Biochemist: The target is a DUF4351 domain-containing protein from Alcaligenaceae, possibly just one domain of it. Its sequence: MKQITHPPVQETLQHLQILSADEKLRWAALQHDIAMLDERTALNRATRKGEQQGRQANAVTTFNQLLLRKFGHIPAPIQDRIAAADLTALQQWTLNVLDANRIEEVFDPVS

The starting binder is a nanobody: EVQLVESGGGLVQAGGSLRLSCVASGITMGNGMSAWYRQPPGNERDWVATILLDIIRYADSVKGRFTVSRDNAKNTLYLQMNSLEPEDTATYYCWDQNAAIWGQGTLVTVSS

Backbone model:
Amino acid sequence: MKQITHPPVQETLQHLQILSADEKLRWAALQHDIAMLDERTALNRATRKGEQQGRQANAVTTFNQLLLRKFGHIPAPIQDRIAAADLTALQQWTLNVLDANRIEEVFDPVS
Amino acid sequence: EVQLVESGGGLVQAGGSLRLSCVASGITMGNGMSAWYRQPPGNERDWVATILLDIIRYADSVKGRFTVSRDNAKNTLYLQMNSLEPEDTATYYCWDQNAAIWGQGTLVTVSS
Repeated sequence: MKQITHPPVQETLQHLQILSADEKLRWAALQHDIAMLDERTALNRATRKGEQQGRQANAVTTFNQLLLRKFGHIPAPIQDRIAAADLTALQQWTLNVLDANRIEEVFDPVS
Repeated sequence: EVQLVESGGGLVQAGGSLRLSCVASGITMGNGMSAWYRQPPGNERDWVATILLDIIRYADSVKGRFTVSRDNAKNTLYLQMNSLEPEDTATYYCWDQNAAIWGQGTLVTVSS
């Protein structure tokens, strides 16, 4: 067995097979603890993503409300720009609505 | 995983009616902004109608003929199109702020 198989794979397989019942229980407990830790890490990442998506959605809703009330509609190319924007851009554009006379001025600086 | 699926298009004679549906999956429309756009053959995508909370807006060319509505229980946006004209011929697209993608659209052809 040792001579026929490559050492890394064979040693791993034999080590698992030789484990006493007590050692198998400890190994299984360790695997469970690692899985629970990985699950907690994944949950924390999903929670942060959900909070960021929520802040984005609120910013988009607020901005769309201002655009609709001031300009009446949102052209399709502007929808594409809004969809690609980060939160910082949305917040700046929201402020720009205050001074814009046309929807295009919200996105382009007025000289 | 996120999808907007438009349906209800077809061939109709001038003066006729159609009802378009857009079913969202993977996101919830909620009280956010949903809208209809249309792209006539060989032209740019034009705005048609928007719904956001209780705000409803229409393009001048469709006012009085088209009605947008949303059923949040079904996660579906509707466009009722009455008194259709040949100029309404286009592929109609649904947009929703939470999906942030364009669907495949549904073709409406209005014959004279």

Where does it sit?

Structural biologist: Against two helical stretches of the target, Ala57 to Arg69 and Ala76 to Ala83, and the loop between them. Numbering is sequential along each chain and follows no antibody scheme. Every structure and every effect on binding here is computed, not measured.

The binder's CDR1 and CDR2 face the first helix. CDR3 reaches both helices, while framework residues Tyr37, Arg45, Trp47 and Trp102 cover the loop and second helix. Each step edits the template, meaning the best design so far, and is compared with it.

Biochemist: What does L52V do?

Structural biologist: It ranks worse. The binder's Leu52, in CDR2, lies against the target's Asn64, Gln65 and Leu68. Valine is shorter and branches nearer the backbone, so it may fit differently, but the variant has no reliable placement from which to judge.

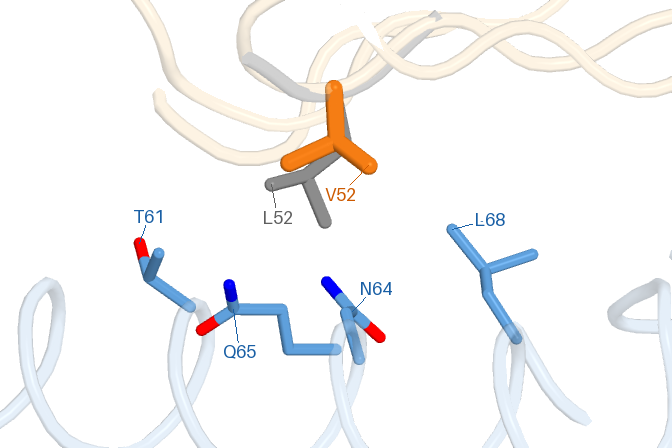
L52V laid onto the template's pose near the target's Asn64, Gln65 and Leu68, with the old side chain gray, the new one orange and target residues blue. Each close-up shows one of several predicted models, with close polar atoms joined by dashes; the description keeps to bonds found in a majority of the models.

Biochemist: And M33Y/L52T/W95L?

Structural biologist: That is a poorer predicted binder, with an uncertain pose. In the template, Met33 of CDR1 touches the target's Asn64, and Trp95 of CDR3 covers the target's Gln79 and Ala83 and hydrogen-bonds to Gln79. A leucine side chain cannot make that bond, but with three edits, none can be singled out.

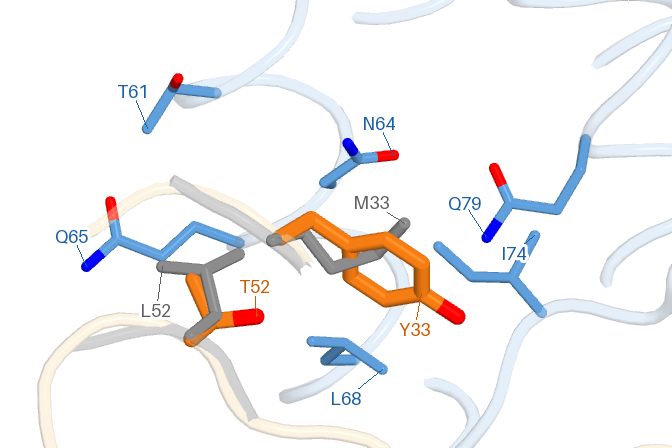
M33Y and L52T overlaid on the template's pose, near the target's Asn64, Gln65 and Leu68.

Biochemist: How does T50W/W95T/Q97L fare?

Structural biologist: It ranks worse and finds no dependable position. The binder's Thr50, in CDR2, rests on the target's Leu68, and its Gln97, in CDR3, hydrogen-bonds to the target's Thr61 and Asn64. Adding bulk at 50, removing the ring at 95 or losing the amide at 97 could each contribute.

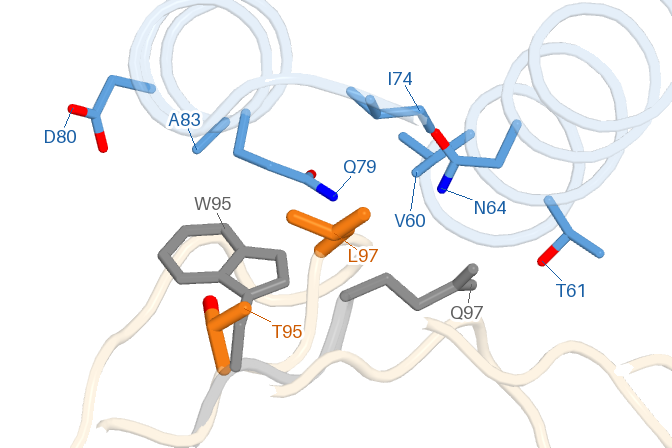
Q97L and W95T overlaid on the template's pose, near the target's Thr61, Asn64 and Gln79.

Biochemist: What about M33Q/W95Y/N98M?

Structural biologist: It is expected to be a weaker binder. The binder's Asn98, in CDR3, only grazes the target's Ala57 to begin with. Glutamine makes position 33 more polar, and tyrosine keeps a ring at 95 but moves its hydrogen-bond donor. The pose is too uncertain to separate these effects.

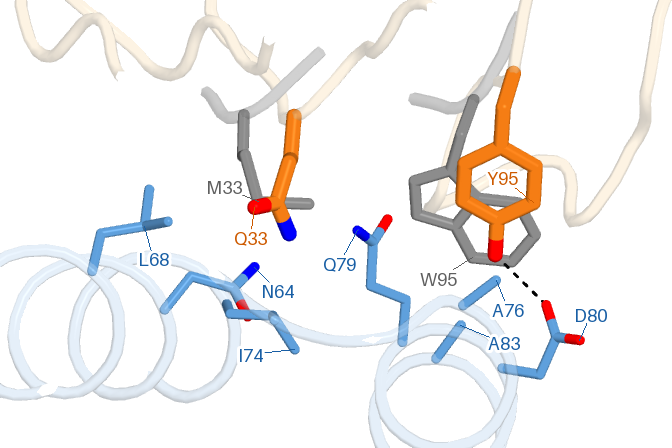
M33Q and W95Y, with the target's Asn64, Gln79 and Ala83.

Biochemist: What happens with L53G/I55L/R57Y?

Structural biologist: This set ranks worse. All three lie in CDR2, where Leu53 brushes the target's Gln65, Ile55 leans on its Arg69, and Arg57 lightly touches its Leu68 and Gly72. Glycine might loosen the loop, though without a trustworthy pose that is a guess.

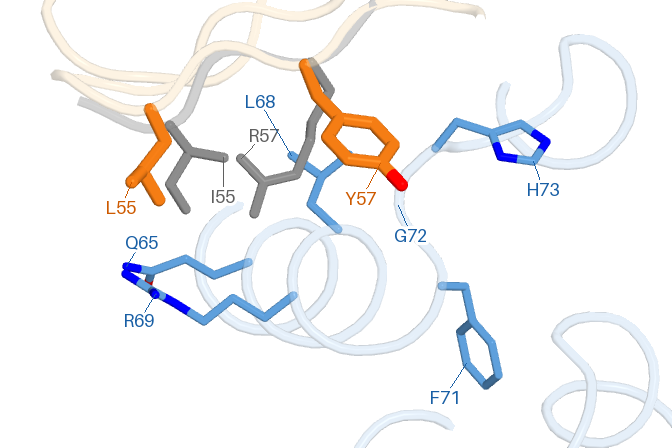
I55L and R57Y overlaid on the template's pose, near the target's Leu68, Arg69 and Gly72.

Biochemist: And T50D?

Structural biologist: The result is a poorer predicted binder that cannot be placed with confidence. Aspartate would put a charge where the binder's threonine meets the target's hydrophobic Leu68, which is probably unfavorable.

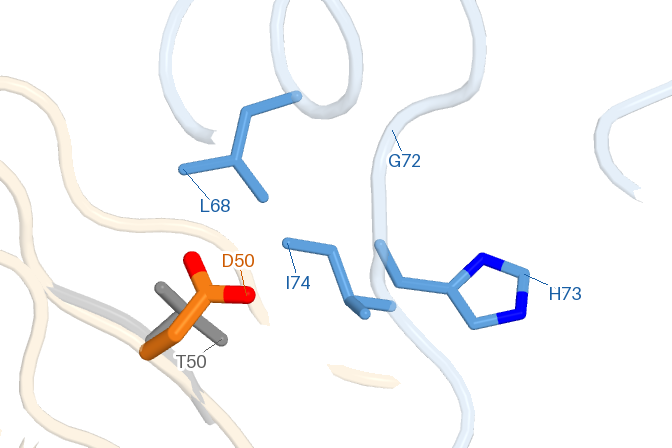
T50D overlaid on the template's pose, beside the target's Leu68.

Biochemist: How about T50I?

Structural biologist: It also ranks worse, with an unsettled pose. Isoleucine should suit the target's Leu68 chemically, so charge cannot be the whole story at this position. Threonine's small size or its hydroxyl may matter.

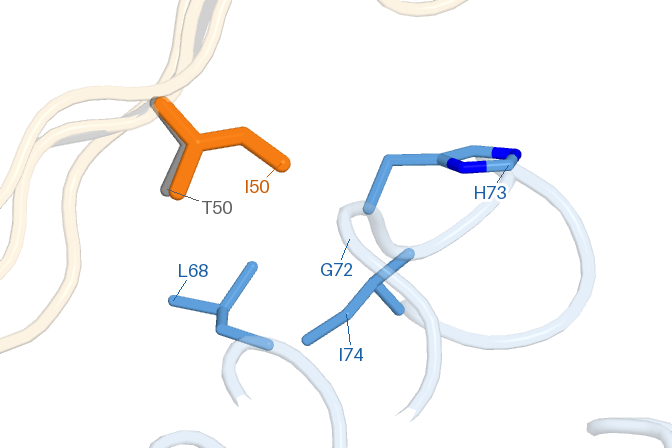
T50I overlaid on the template's pose, beside the target's Leu68.

Biochemist: What does W95F do?

Structural biologist: It is expected to bind more weakly, and its placement is unreliable. This step isolates the binder's Trp95. Phenylalanine is aromatic, but offers less surface to the target's Gln79 and Ala83 and has no ring NH for the hydrogen bond. Either loss could explain the result.

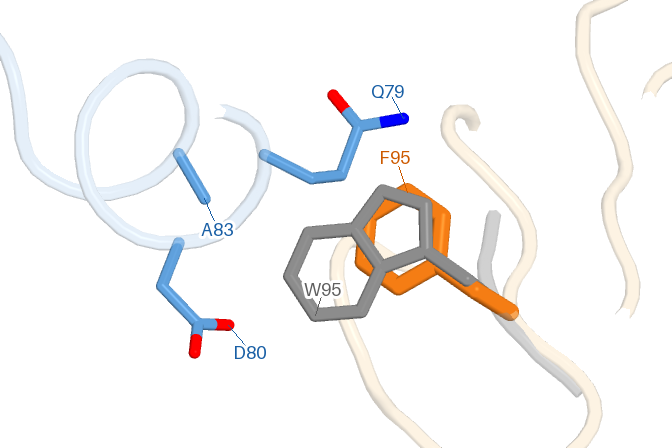
W95F, with the target's Gln79, Asp80 and Ala83.

Biochemist: And L53N?

Structural biologist: That ranks better and becomes the template. The binder's Leu53 only skims the target's Gln65, and Asn53 has no lasting target contact. Elsewhere, the binder's Ile55 now reaches Gln65, while its Gln97 loses the hydrogen bond to the target's Asn64. These contacts do not clearly explain the gain, though a polar residue may suit this edge of CDR2.

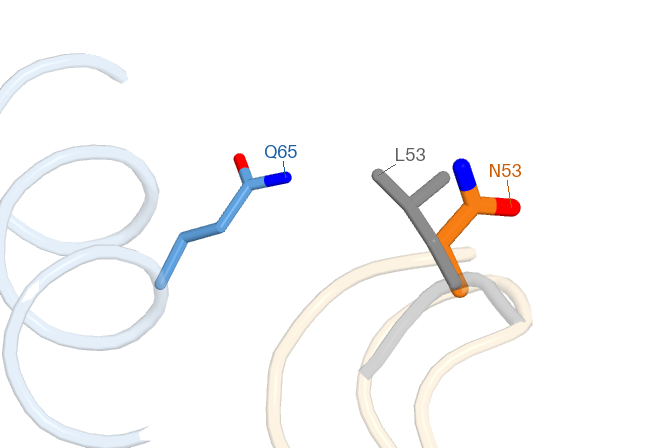
L53N, near the target's Gln65.

Biochemist: What comes of L52I/I55V/N98Q?

Structural biologist: It is a far poorer predicted binder, with no credible pose. The edits look conservative, yet they reshape the binder's side chain against the target's Leu68, shorten the one against Gln65 and Arg69, and lengthen the one near Ala57. Their shares of the loss are unknown.

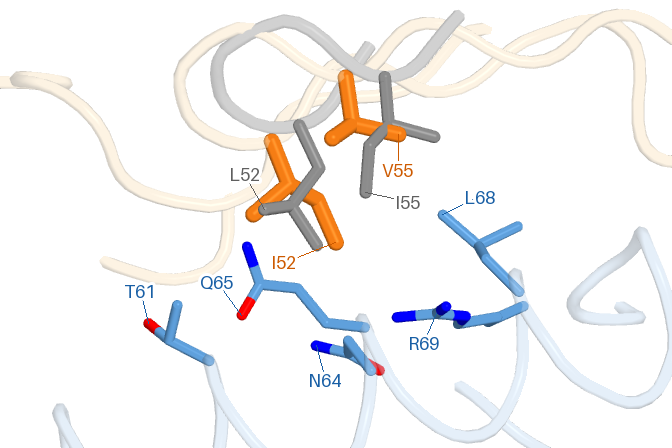
L52I and I55V, with the target's Asn64, Gln65, Leu68 and Arg69.

Biochemist: How does R57V fare?

Structural biologist: It ranks far worse. In the template, the binder's Arg57 sits close to the target's Arg69, another positive charge. Valine removes that pairing, yet the complex can no longer be placed reliably. Arginine's length may provide something that outweighs any repulsion.

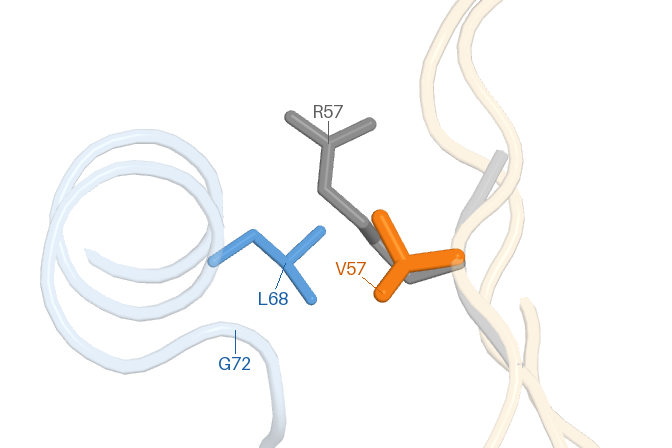
R57V overlaid on the template's pose, near the target's Leu68 and Gly72.

Biochemist: And R57T?

Structural biologist: That is expected to be a much weaker binder too, again with a doubtful pose. Threonine resembles valine in shape but is polar. The shared result suggests that a short, branched side chain fits the binder's position 57 poorly, whatever its polarity.

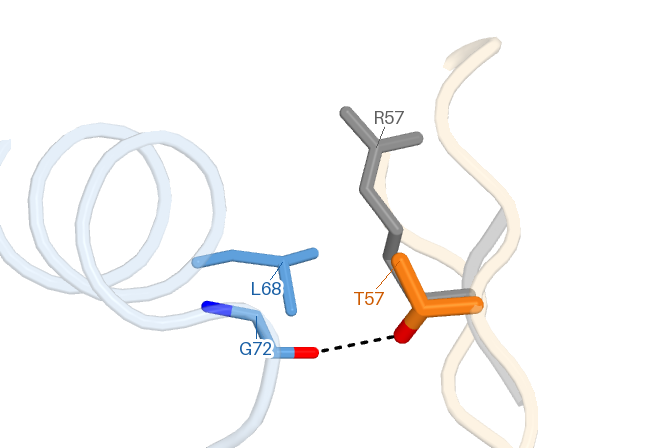
R57T, with the target's Leu68 and Gly72.

Biochemist: What about M33D/I55E/R57Y?

Structural biologist: The combination ranks far worse. It puts an acid where the binder's Met33 meets the target's Asn64, adds another near the target's Arg69, and trades the binder's arginine for a ring. With no firm pose, the loss cannot be assigned to any one edit.

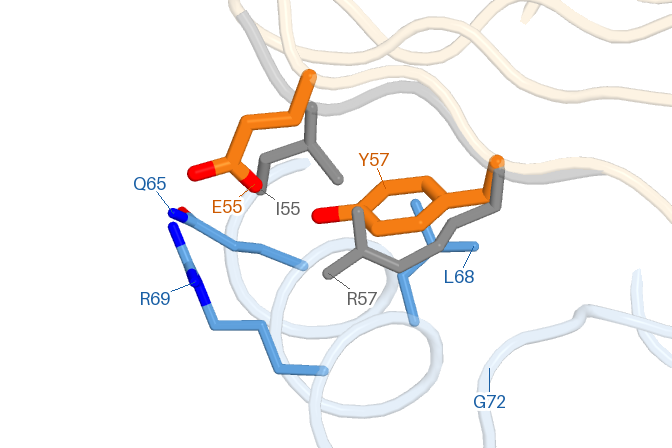
R57Y and I55E overlaid on the template's pose, near the target's Gln65, Leu68 and Arg69.

Biochemist: What does L52A do?

Structural biologist: It ranks about the same, so the template stays. Alanine gives up leucine's contacts with the target's Asn64 and Gln65 and only just reaches Leu68, while the binder's Gln97 regains its hydrogen bond to Asn64. Leucine's bulk seems dispensable here, so lost size alone is unlikely to explain the earlier valine result.

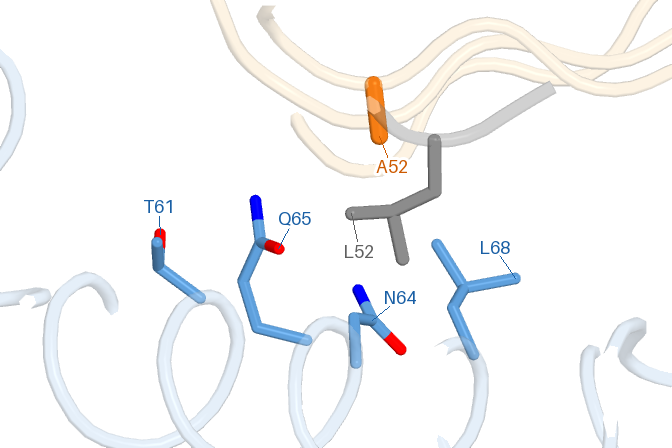
L52A, with the target's Asn64, Gln65 and Leu68.

Biochemist: And R57Y/W95H/Q97L?

Structural biologist: It is a poorer predicted binder. The binder's Tyr57 hydrogen-bonds to the target's Gln65 and lies against Leu68. However, His95 touches Gln79 without tryptophan's hydrogen bond or its reach to Ala83. Leu97 leaves the target's Val60 and Thr61 for Asn64 and Gln79, and the bond to Thr61 is gone. The binder's Leu52 also shifts from Asn64 and Leu68 toward Thr61. The CDR3 losses plausibly outweigh the new contacts, though no edit is isolated.

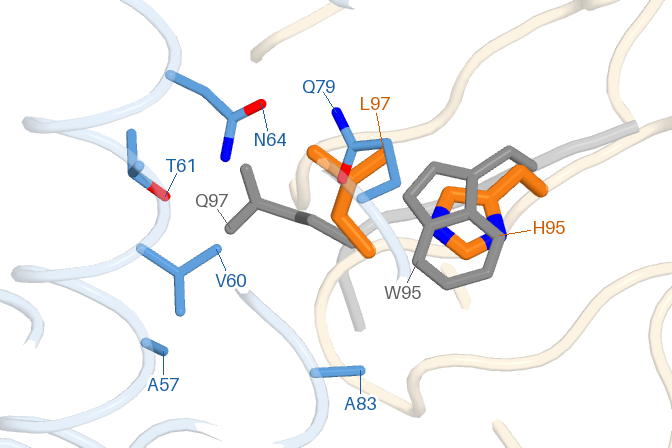
Q97L and W95H, with the target's Val60, Thr61, Asn64, Gln79 and Ala83.

Biochemist: What happens with I55E?

Structural biologist: It is expected to be a stronger binder and is carried forward, alongside L53N. The binder's Ile55 merely rests against the target's Gln65 and Arg69, whereas Glu55 forms a salt bridge with Arg69. The binder's Arg57 also settles against Leu68. Charge pairing is the likely benefit, and the earlier loss with M33D/I55E/R57Y evidently does not come from this edit alone.

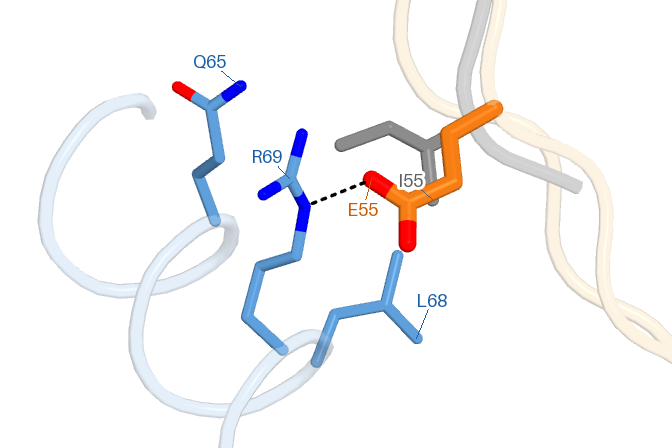
I55E, with the target's Gln65, Leu68 and Arg69.

Biochemist: How about E55L?

Structural biologist: It ranks worse, so glutamate stays. The binder's Leu55 touches the target's Leu68 and Arg69 but cannot form the salt bridge, and its Ala100 loses contact with the target's Ala83. Hydrophobic contact seems a poor substitute for the charge pair.

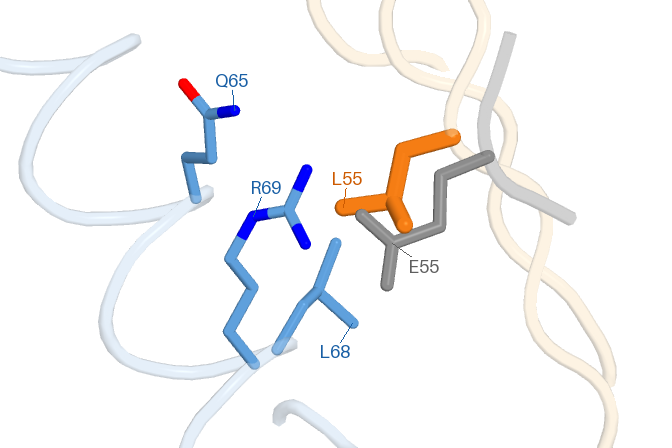
E55L, with the target's Gln65, Leu68 and Arg69.

Biochemist: And T28P/L52V/R57Y?

Structural biologist: This is a better predicted binder and becomes the template. The binder's position 28, in CDR1, has no steady contact either way. Val52 keeps only leucine's contact with the target's Gln65. Tyr57 lies along the target's Leu68 and Arg69, ending the closeness of like charges. The binder's Trp47 gains Leu68 and Gly72, and its Asn53 hydrogen-bonds to Gln65, though its Ala100 leaves Ala83.

Tyrosine's fit is a plausible reason, but the edits share the credit. L52V ranks worse alone in the starting design, so its effect may depend on its neighbors.

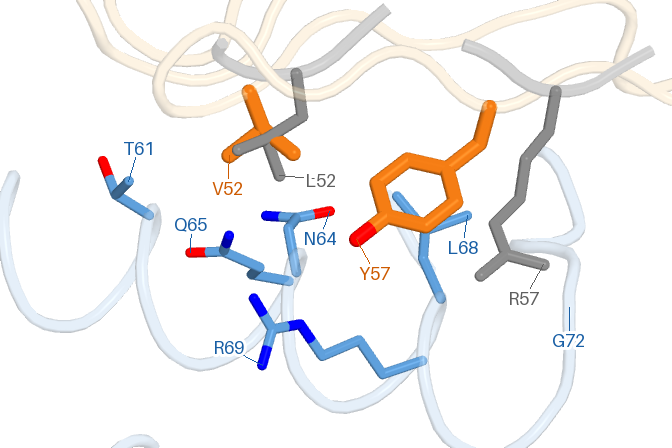
L52V and R57Y, with the target's Gln65, Leu68, Arg69 and Gly72.

Biochemist: Which design is best overall?

Structural biologist: That one, T28P/L52V/L53N/I55E/R57Y relative to the start. It ranks far better than the starting nanobody, and its interface is predicted with confidence. Its sequence: EVQLVESGGGLVQAGGSLRLSCVASGIPMGNGMSAWYRQPPGNERDWVATIVNDEIYYADSVKGRFTVSRDNAKNTLYLQMNSLEPEDTATYYCWDQNAAIWGQGTLVTVSS

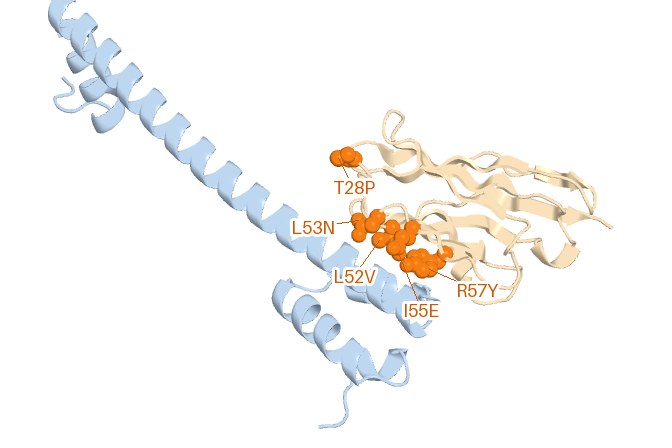
The whole final complex, with the target pale blue, the binder pale orange and side chains that differ from the start as orange spheres.

Biochemist: So what does this target want from a binder?

Structural biologist: Along the first helix, the predictions favor an acid at binder position 55, where glutamate pairs with the target's Arg69 and, in the final design, hydrogen-bonds to Gln65. They prefer asparagine to leucine at 53, keep threonine at 50, and allow a long or aromatic side chain at 57 over the target's Leu68. Position 52 can be small, depending on context.

Toward the second helix, they favor Trp95, with its broad ring and hydrogen bond to the target's Gln79. The best design also retains Gln97, bonded to the target's Thr61 and Ala57 backbone, and Met33 against Asn64, though neither is edited alone. The framework, never varied, supplies Tyr37 bonded to the target's Ile74 backbone and Gln79, Trp102 bonded to Asp80, Trp47 over the loop and Arg45 against Ala76.

The predictions argue against aspartate or isoleucine at 50, valine or threonine at 57, a smaller ring at 95, and trading the salt bridge at 55 for hydrophobic contact.